The target is peptidyl-prolyl cis-trans isomerase CYP23 from Arabidopsis thaliana.

Target sequence: LPHEPELGSARVVFQTSYGDIEFGFYPTVAPKTVDHIFKLVRLGGYNTNHFFRVDKGFVAQVADVASGRSAPMNEEQRKEAEKKIVGEFSDVKHVRGTLSMGRYDDPNSAQSSFSMLLGNAPHLDRQYAVFGKVTKGDETLSKLEEVPTRREGIFVMPTERITILSTYYYDTKMESCEEERSVLKRRLQASFVEVERQRMKCFP

Starting nanobody, numbered sequentially along the chain: QLQLVESGGGLVQAGGSLRLSCTASGSSDVMGWFRQGPGKEREFVAVISLIRDTIYYVDSVKGRFTISRDNAKNTLYLQMNSLKSEDTAVYYCAATPIFANRFLYWGKGTRVTVSS

All structures and effects on binding below are computed from a model's assessment of the interface, not measured.

## Trial 1: positions 56, 97 and 99

The starting binder receives Tyr56Asp, Pro97Lys and Phe99Ile. Its Tyr56 rests on target Arg151, its Pro97 meets target Tyr104 and Asp105, and its Phe99 occupies a pocket lined by target Val59, Gly102, Ser115, Leu124 and Tyr128. Our model suggests that the combination hinders recognition, so the start remains the running best. The variant cannot be placed reliably on the target, so contacts offer no explanation.

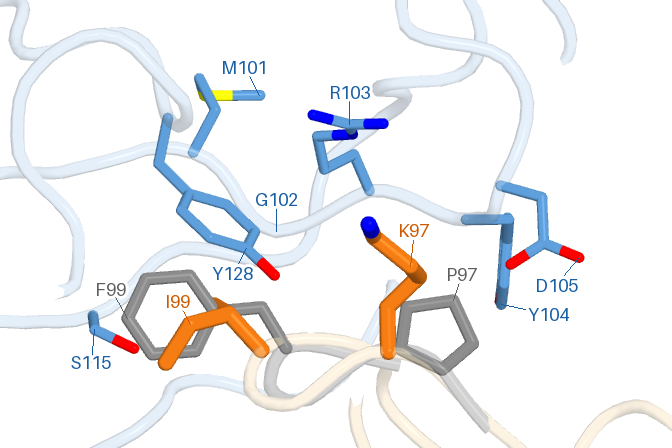
Phe99Ile and Pro97Lys are shown with old side chains gray, new ones orange and target residues, including Tyr104, Asp105 and Tyr128, blue. Throughout, dashed lines are the polar contacts of just the one model drawn; some don't hold up in repeat predictions, and the text doesn't count them.

## Trial 2: positions 97 and 99

Pro97Ala removes the rigid ring beside target Tyr104 and Asp105, while Phe99Leu replaces the aromatic pocket residue. Under these mutations, predicted affinity rises sharply, and the variant becomes the running best.

Binder Ala97 still touches target Tyr104. Binder Leu99 sits against target Phe58, Leu124 and Tyr128 and keeps the backbone hydrogen bond to target Gln61. Between them, Ile98 gains a backbone hydrogen bond to target Tyr128 and contact with target Ile154. A less constrained loop may seat better, though neither mutation is tested alone.

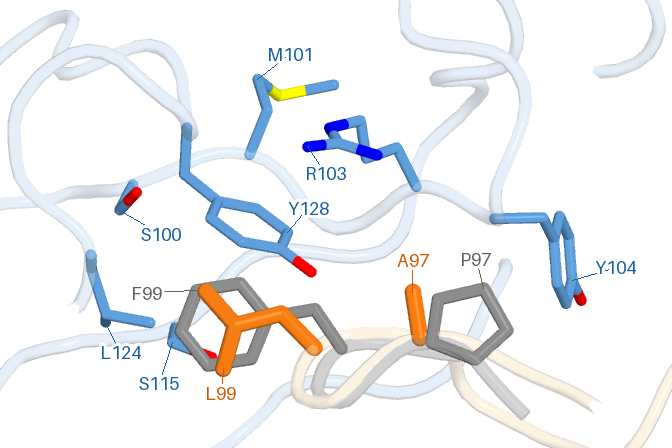
Phe99Leu and Pro97Ala appear with target Arg103, Tyr104, Leu124 and Tyr128.

## Trial 3: positions 98 and 102

Ile98Phe enlarges a side chain touching target Phe58, Tyr128 and Ile154, and Arg102Leu removes a charge beside target Tyr104. Judged against the running best, the pair confers greatly diminished predicted binding. Binder Phe98 shifts toward target His123 and Leu124, binder Leu102 only grazes the surface, and binder Arg52 loses its salt bridge to target Asp55. Either mutation could be responsible.

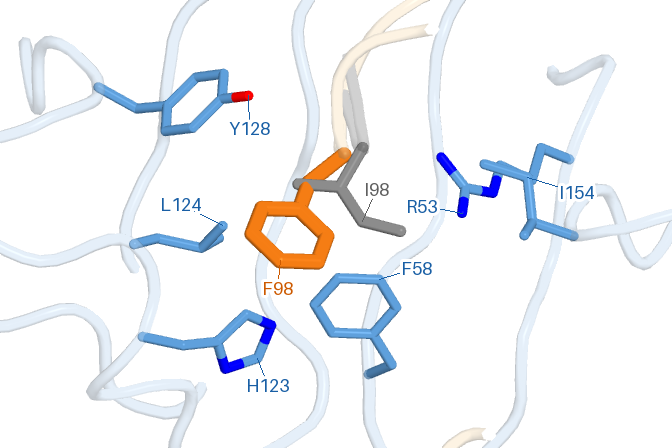
Ile98Phe is shown among target Phe58, His123, Leu124, Tyr128 and Ile154.

## Trial 4: positions 52 and 102

Arg52Asn replaces the arginine that pairs with target Asp55 and touches target Phe58 and His123, while Arg102Tyr changes a neighbor of target Tyr104. For modelled binding, the pair is harmful. Binder Tyr102 maintains the contact at its position, but binder Asn52 reaches only target His123. Losing the salt bridge plausibly outweighs any relief from the nearby positive charge of target Arg53.

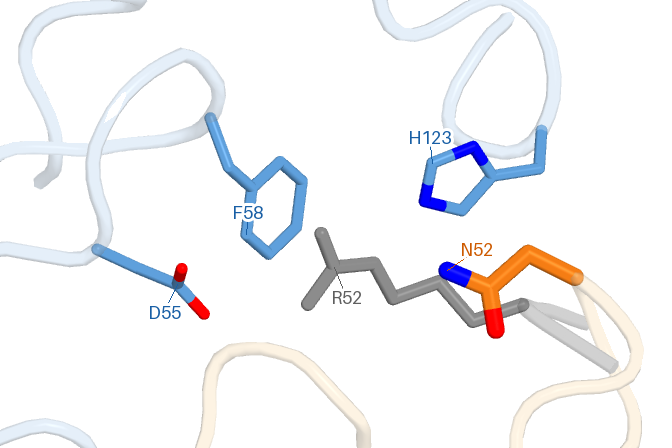
Arg52Asn is shown with target Asp55, Phe58 and His123.

## Trial 5: position 51

Ile51Leu moves the branch point of a side chain resting on target His123. Our model suggests that this has essentially no effect on recognition, and the running best keeps isoleucine. Binder Leu51 only brushes target His123 and Tyr128, which implies that close packing here is not essential.

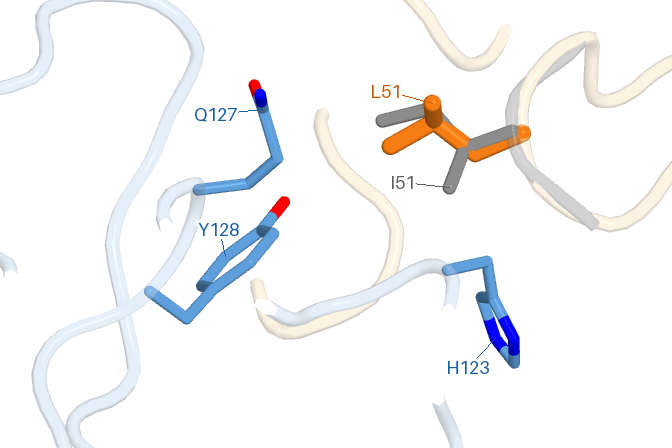
Ile51Leu appears with target His123, Gln127 and Tyr128.

## Trial 6: positions 51, 56 and 97

Ile51Arg, Tyr56Asp and Ala97Met alter residues that touch target His123, Arg151 and Tyr104, respectively. Under these mutations, predicted affinity falls steeply.

Binder Arg51 hydrogen-bonds to the backbone of target His123, binder Asp56 forms a salt bridge with target Arg151, and binder Met97 spreads over target Arg103, Tyr104 and Asp105. However, binder Arg52 lets go of target Asp55 and Phe58. The new contacts may come at the expense of the overall fit.

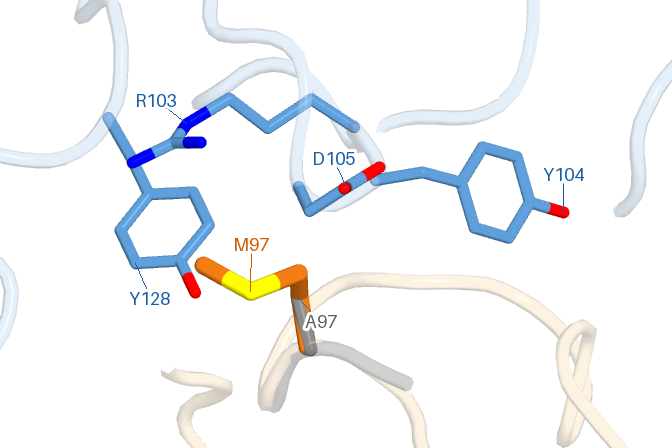
Ala97Met is shown with target Arg103, Tyr104, Asp105 and Tyr128.

## Trial 7: positions 98 and 101

Ile98Trp adds bulk beside target Phe58, Tyr128 and Ile154. Asn101Val replaces a residue that touches target Phe52 and hydrogen-bonds to target Asp64 and Tyr104. Judged against the running best, the pair confers no clear change in predicted binding and is not retained.

Binder Trp98 preserves the earlier contacts and adds target His123 and Leu124, whereas binder Val101 loses the hydrogen bonds. These effects may cancel. The tolerance of tryptophan argues against size alone explaining the result with Ile98Phe.

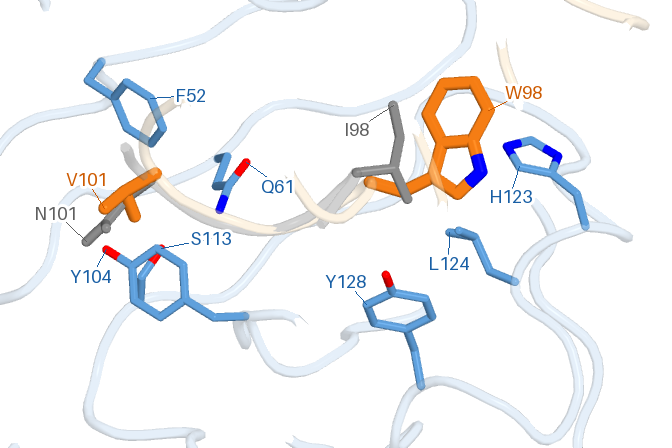
Ile98Trp and Asn101Val appear with target Phe52, Tyr104, His123, Leu124 and Tyr128.

## Trial 8: position 52

Arg52Gly removes the side chain that engages target Asp55, Phe58 and His123. For predicted binding, the mutation is harmful. Glycine makes no lasting contact, and binder Ile51 and Ile98 also lose packing. This single mutation shows that the model favors the arginine, probably for both its charge and its reach, although added backbone flexibility could contribute to the loss.

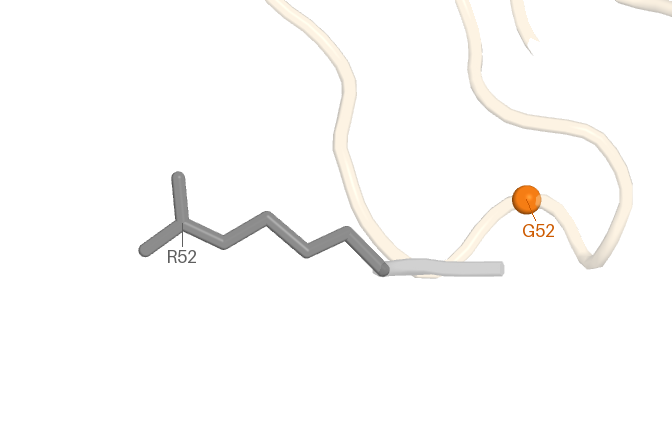
Arg52Gly is shown with the old binder laid onto the new pose and no target residue close enough to draw.

## Trial 9: positions 30 and 56

Val30Trp enlarges a residue lying against target Ile154, and Tyr56Gln removes the ring resting on target Arg151. Our model suggests that the pair severely hinders recognition. No dependable binding arrangement emerges, so crowding by tryptophan and loss of aromatic packing remain conjectures.

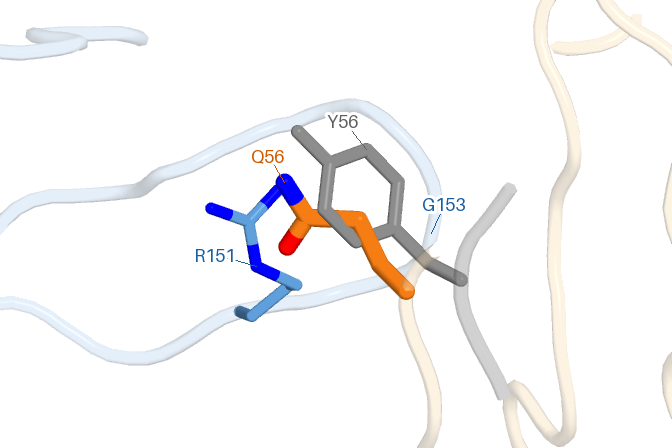
Tyr56Gln is shown with target Arg151 and Gly153.

## Trial 10: positions 97, 102 and 104

Ala97Ile, Arg102Tyr and Leu104Phe all change binder residues that touch target Tyr104. Under these mutations, computed affinity drops substantially. All three replacements keep that contact, and binder Ile97 also reaches target Arg103, Asp105 and Tyr128. Meanwhile, binder Ile98 loses packing against target Tyr128 and Ile154, and binder Leu99 separates from target Phe58. Added bulk may lever the loop out of its hydrophobic seat.

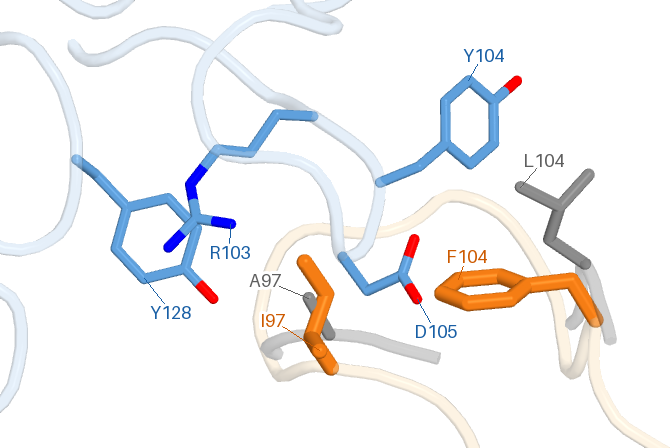
Ala97Ile and Leu104Phe appear with target Arg103, Tyr104, Asp105 and Tyr128.

## Trial 11: positions 100 and 101

Ala100Phe changes a residue that touches target Tyr104 and hydrogen-bonds through its backbone to target Gln61 and Arg103. Asn101Tyr replaces a hydrogen-bond partner of target Asp64 and Tyr104. Judged against the running best, the pair confers diminished predicted binding. Both rings find packing, but the asparagine's hydrogen bonds and position 100's backbone bond to target Arg103 disappear. Phenylalanine may obstruct close backbone pairing, though its effect is not isolated.

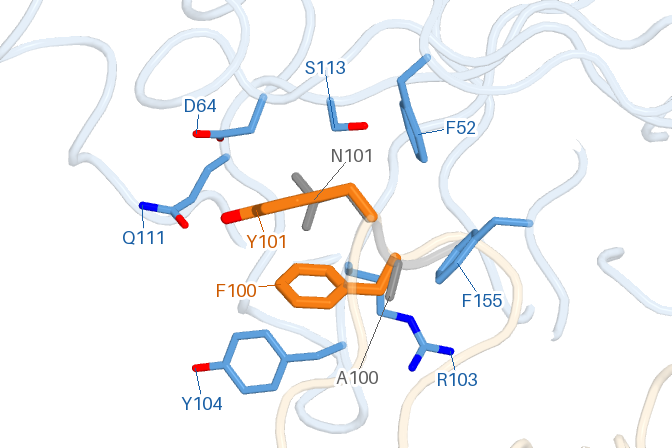
Asn101Tyr and Ala100Phe are shown with target Phe52, Asp64, Arg103 and Tyr104.

## Trial 12: positions 29, 103 and 104

Asp29Glu lengthens a side chain with no consistent target contact. Phe103Trp and Leu104Glu change residues touching target Phe155 and Tyr104, respectively. For predicted binding, the set is beneficial, and all three mutations enter the running best.

Binder Glu29 forms a salt bridge with target Arg103 and a hydrogen bond to target Tyr128. Binder Trp103 and Glu104 keep their predecessors' packing partners, and the latter adds a hydrogen bond to the backbone of target Asp105. Glutamate's reach and polarity probably help, but the individual contributions cannot be separated.

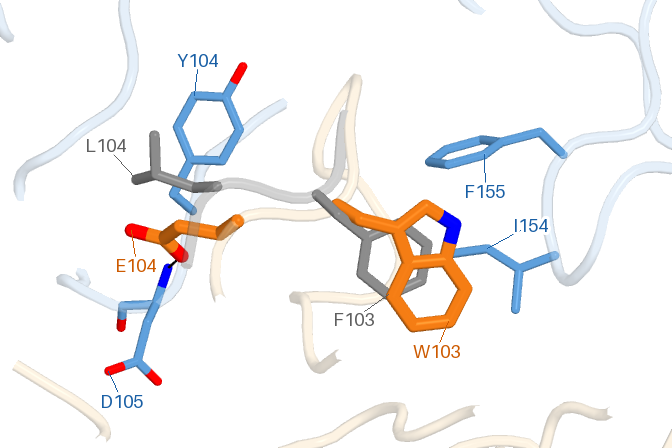
Leu104Glu and Phe103Trp appear with target Tyr104, Asp105, Ile154 and Phe155.

## Trial 13: positions 29, 99 and 102

Glu29Asp shortens the partner of target Arg103, Leu99Met changes the pocket residue, and Arg102Pro replaces a side chain now hydrogen-bonded to target Tyr104. Our model suggests that the combination strongly hinders recognition.

Binder Met99 keeps leucine's contacts, but binder Asp29 loses the salt bridge and binder Pro102 exchanges target Tyr104 for Phe155. The shorter acid and proline's backbone constraint therefore seem likelier causes than methionine.

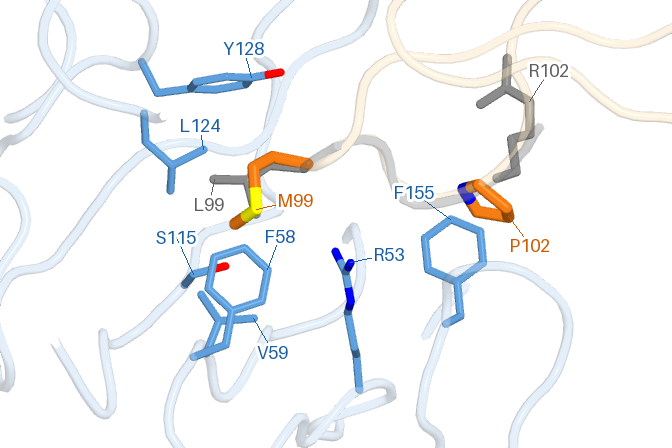
Leu99Met and Arg102Pro are shown with target Phe58, Val59, Leu124, Tyr128 and Phe155.

## Trial 14: position 101

Asn101Trp replaces the small amide that contacts target Phe52, Asp64 and Tyr104. Under this mutation, predicted affinity rises slightly, giving a new running best. Tryptophan keeps those neighbors and extends to target Gly102, Arg103, Gln111 and Ser113. Unlike valine or tyrosine in earlier variants, it also preserves a hydrogen bond to target Tyr104. The broader packing may narrowly outweigh the lost hydrogen bond to target Asp64.

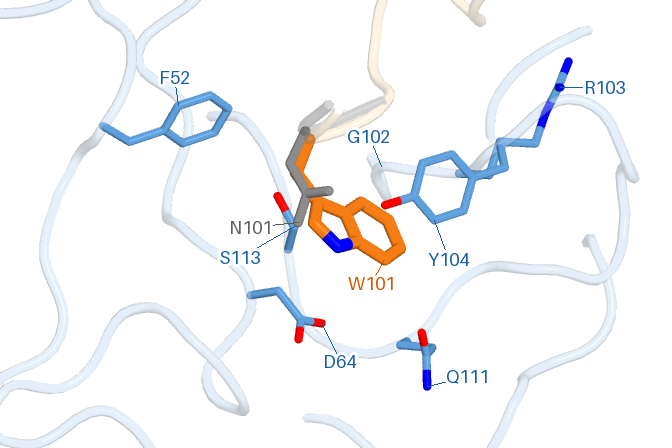
Asn101Trp is shown among target Phe52, Asp64, Tyr104, Gln111 and Ser113.

## Trial 15: positions 52, 56 and 105

Arg52Tyr replaces the partner of target Asp55, while Tyr56Glu and Tyr105Leu remove rings resting on target Arg151 and Asp105. Judged against the running best, the set confers weaker predicted binding. Binder Tyr52 hydrogen-bonds to target His123 but cannot form a salt bridge. Binder Glu56 touches target Arg151 without pairing charges, and binder Leu105 disengages. The lost salt bridge and aromatic contacts may all contribute.

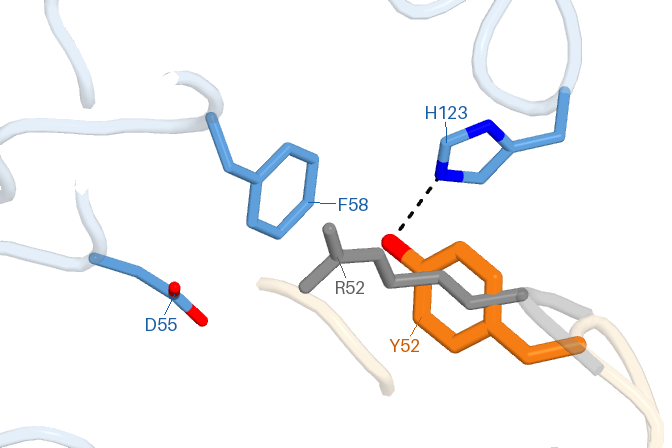
Arg52Tyr appears with target Asp55, Phe58 and His123.

## Trial 16: position 51

Ile51Thr puts a smaller, polar side chain in place of one touching target His123. For modelled binding, the mutation is slightly harmful. Threonine has no stable target contact, and neighboring binder Arg52 loses target Asp55, Phe58 and His123. Since leucine is tolerated with little contact, an aliphatic residue here may mainly help position that arginine.

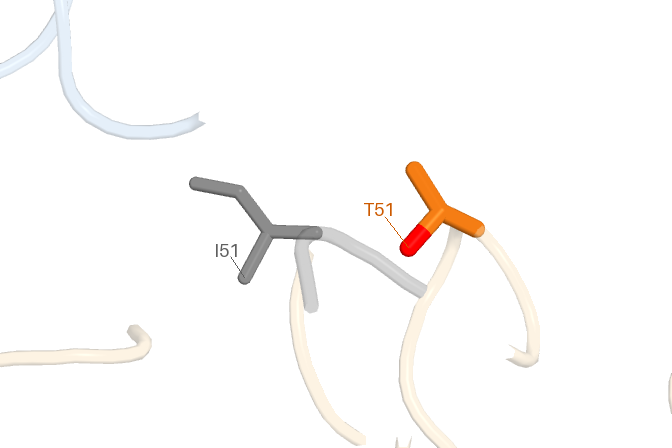
Ile51Thr is shown with the old binder overlaid on the new pose and no target residue near enough to draw.

## Trial 17: positions 51, 97 and 102

Ile51Tyr changes a contact with target His123. Ala97Val and Arg102Met alter neighbors of target Tyr104, the arginine now also hydrogen-bonding to target Ser67. Our model suggests that the combination slightly hinders recognition, leaving the running best unchanged.

Binder Val97 adds contact with target Asp105, but binder Tyr51 finds no regular partner and binder Met102 lacks the hydrogen bond. Binder Glu29 and Arg52 both lose their salt bridges, which may explain the decline, though not why it is so small.

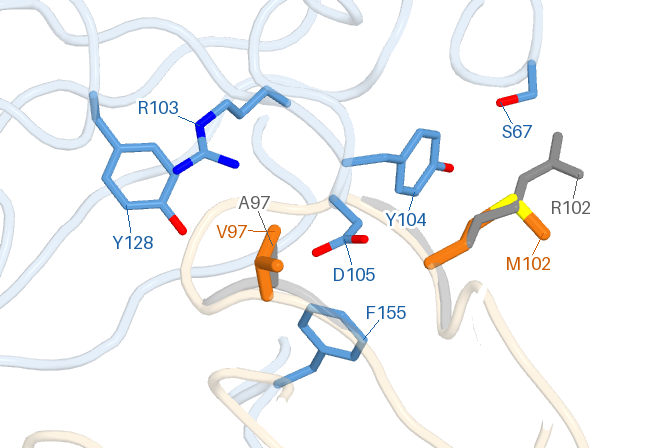
Ala97Val and Arg102Met appear with target Ser67, Arg103, Tyr104 and Asp105.

## The best design and what the predictions favor

The overall best is the variant from trial 14, carrying Asp29Glu, Pro97Ala, Phe99Leu, Asn101Trp, Phe103Trp and Leu104Glu. Its predicted binding is far better than that of the start, and its interface is modelled with confidence.

Final sequence: QLQLVESGGGLVQAGGSLRLSCTASGSSEVMGWFRQGPGKEREFVAVISLIRDTIYYVDSVKGRFTISRDNAKNTLYLQMNSLKSEDTAVYYCAATAILAWRWEYWGKGTRVTVSS

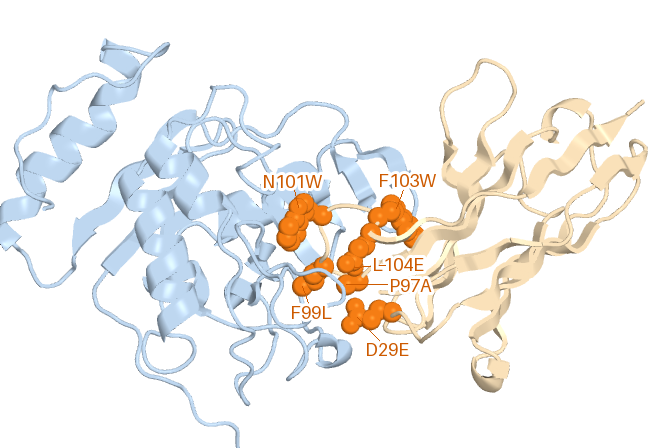
The final complex shows the target in pale blue and the binder in pale orange, with side chains that differ from the start as orange spheres.

Binder residues 97 to 105 carry the core of the interface, with positions 98 to 100 making backbone hydrogen bonds to target Arg53, Gln61, Arg103 and Tyr128. The predictions favor small alanines at binder positions 97 and 100, a hydrophobic residue such as isoleucine at 98, and leucine in the pocket at 99. They slightly prefer tryptophan at 101, where it combines broad packing with a hydrogen bond. The favored binder loop continues with Arg102, an aromatic residue at 103, Glu104 and Tyr105.

Around this core, the predictions favor long, complementary charges: binder Arg52 against target Asp55, and binder Glu29 against target Arg103. They also favor isoleucine or leucine at binder position 51 and keeping binder Tyr56 on target Arg151.

The predictions argue against replacing binder Arg52, Tyr56 or Arg102, and against enlarging binder Val30, Ala97 or Ala100. Only positions 51, 52 and 101 are tested singly, so the other preferences are inferred from combinations. Across the series, added contacts tend not to improve predicted binding when existing salt bridges, backbone hydrogen bonds or pocket packing are lost in exchange.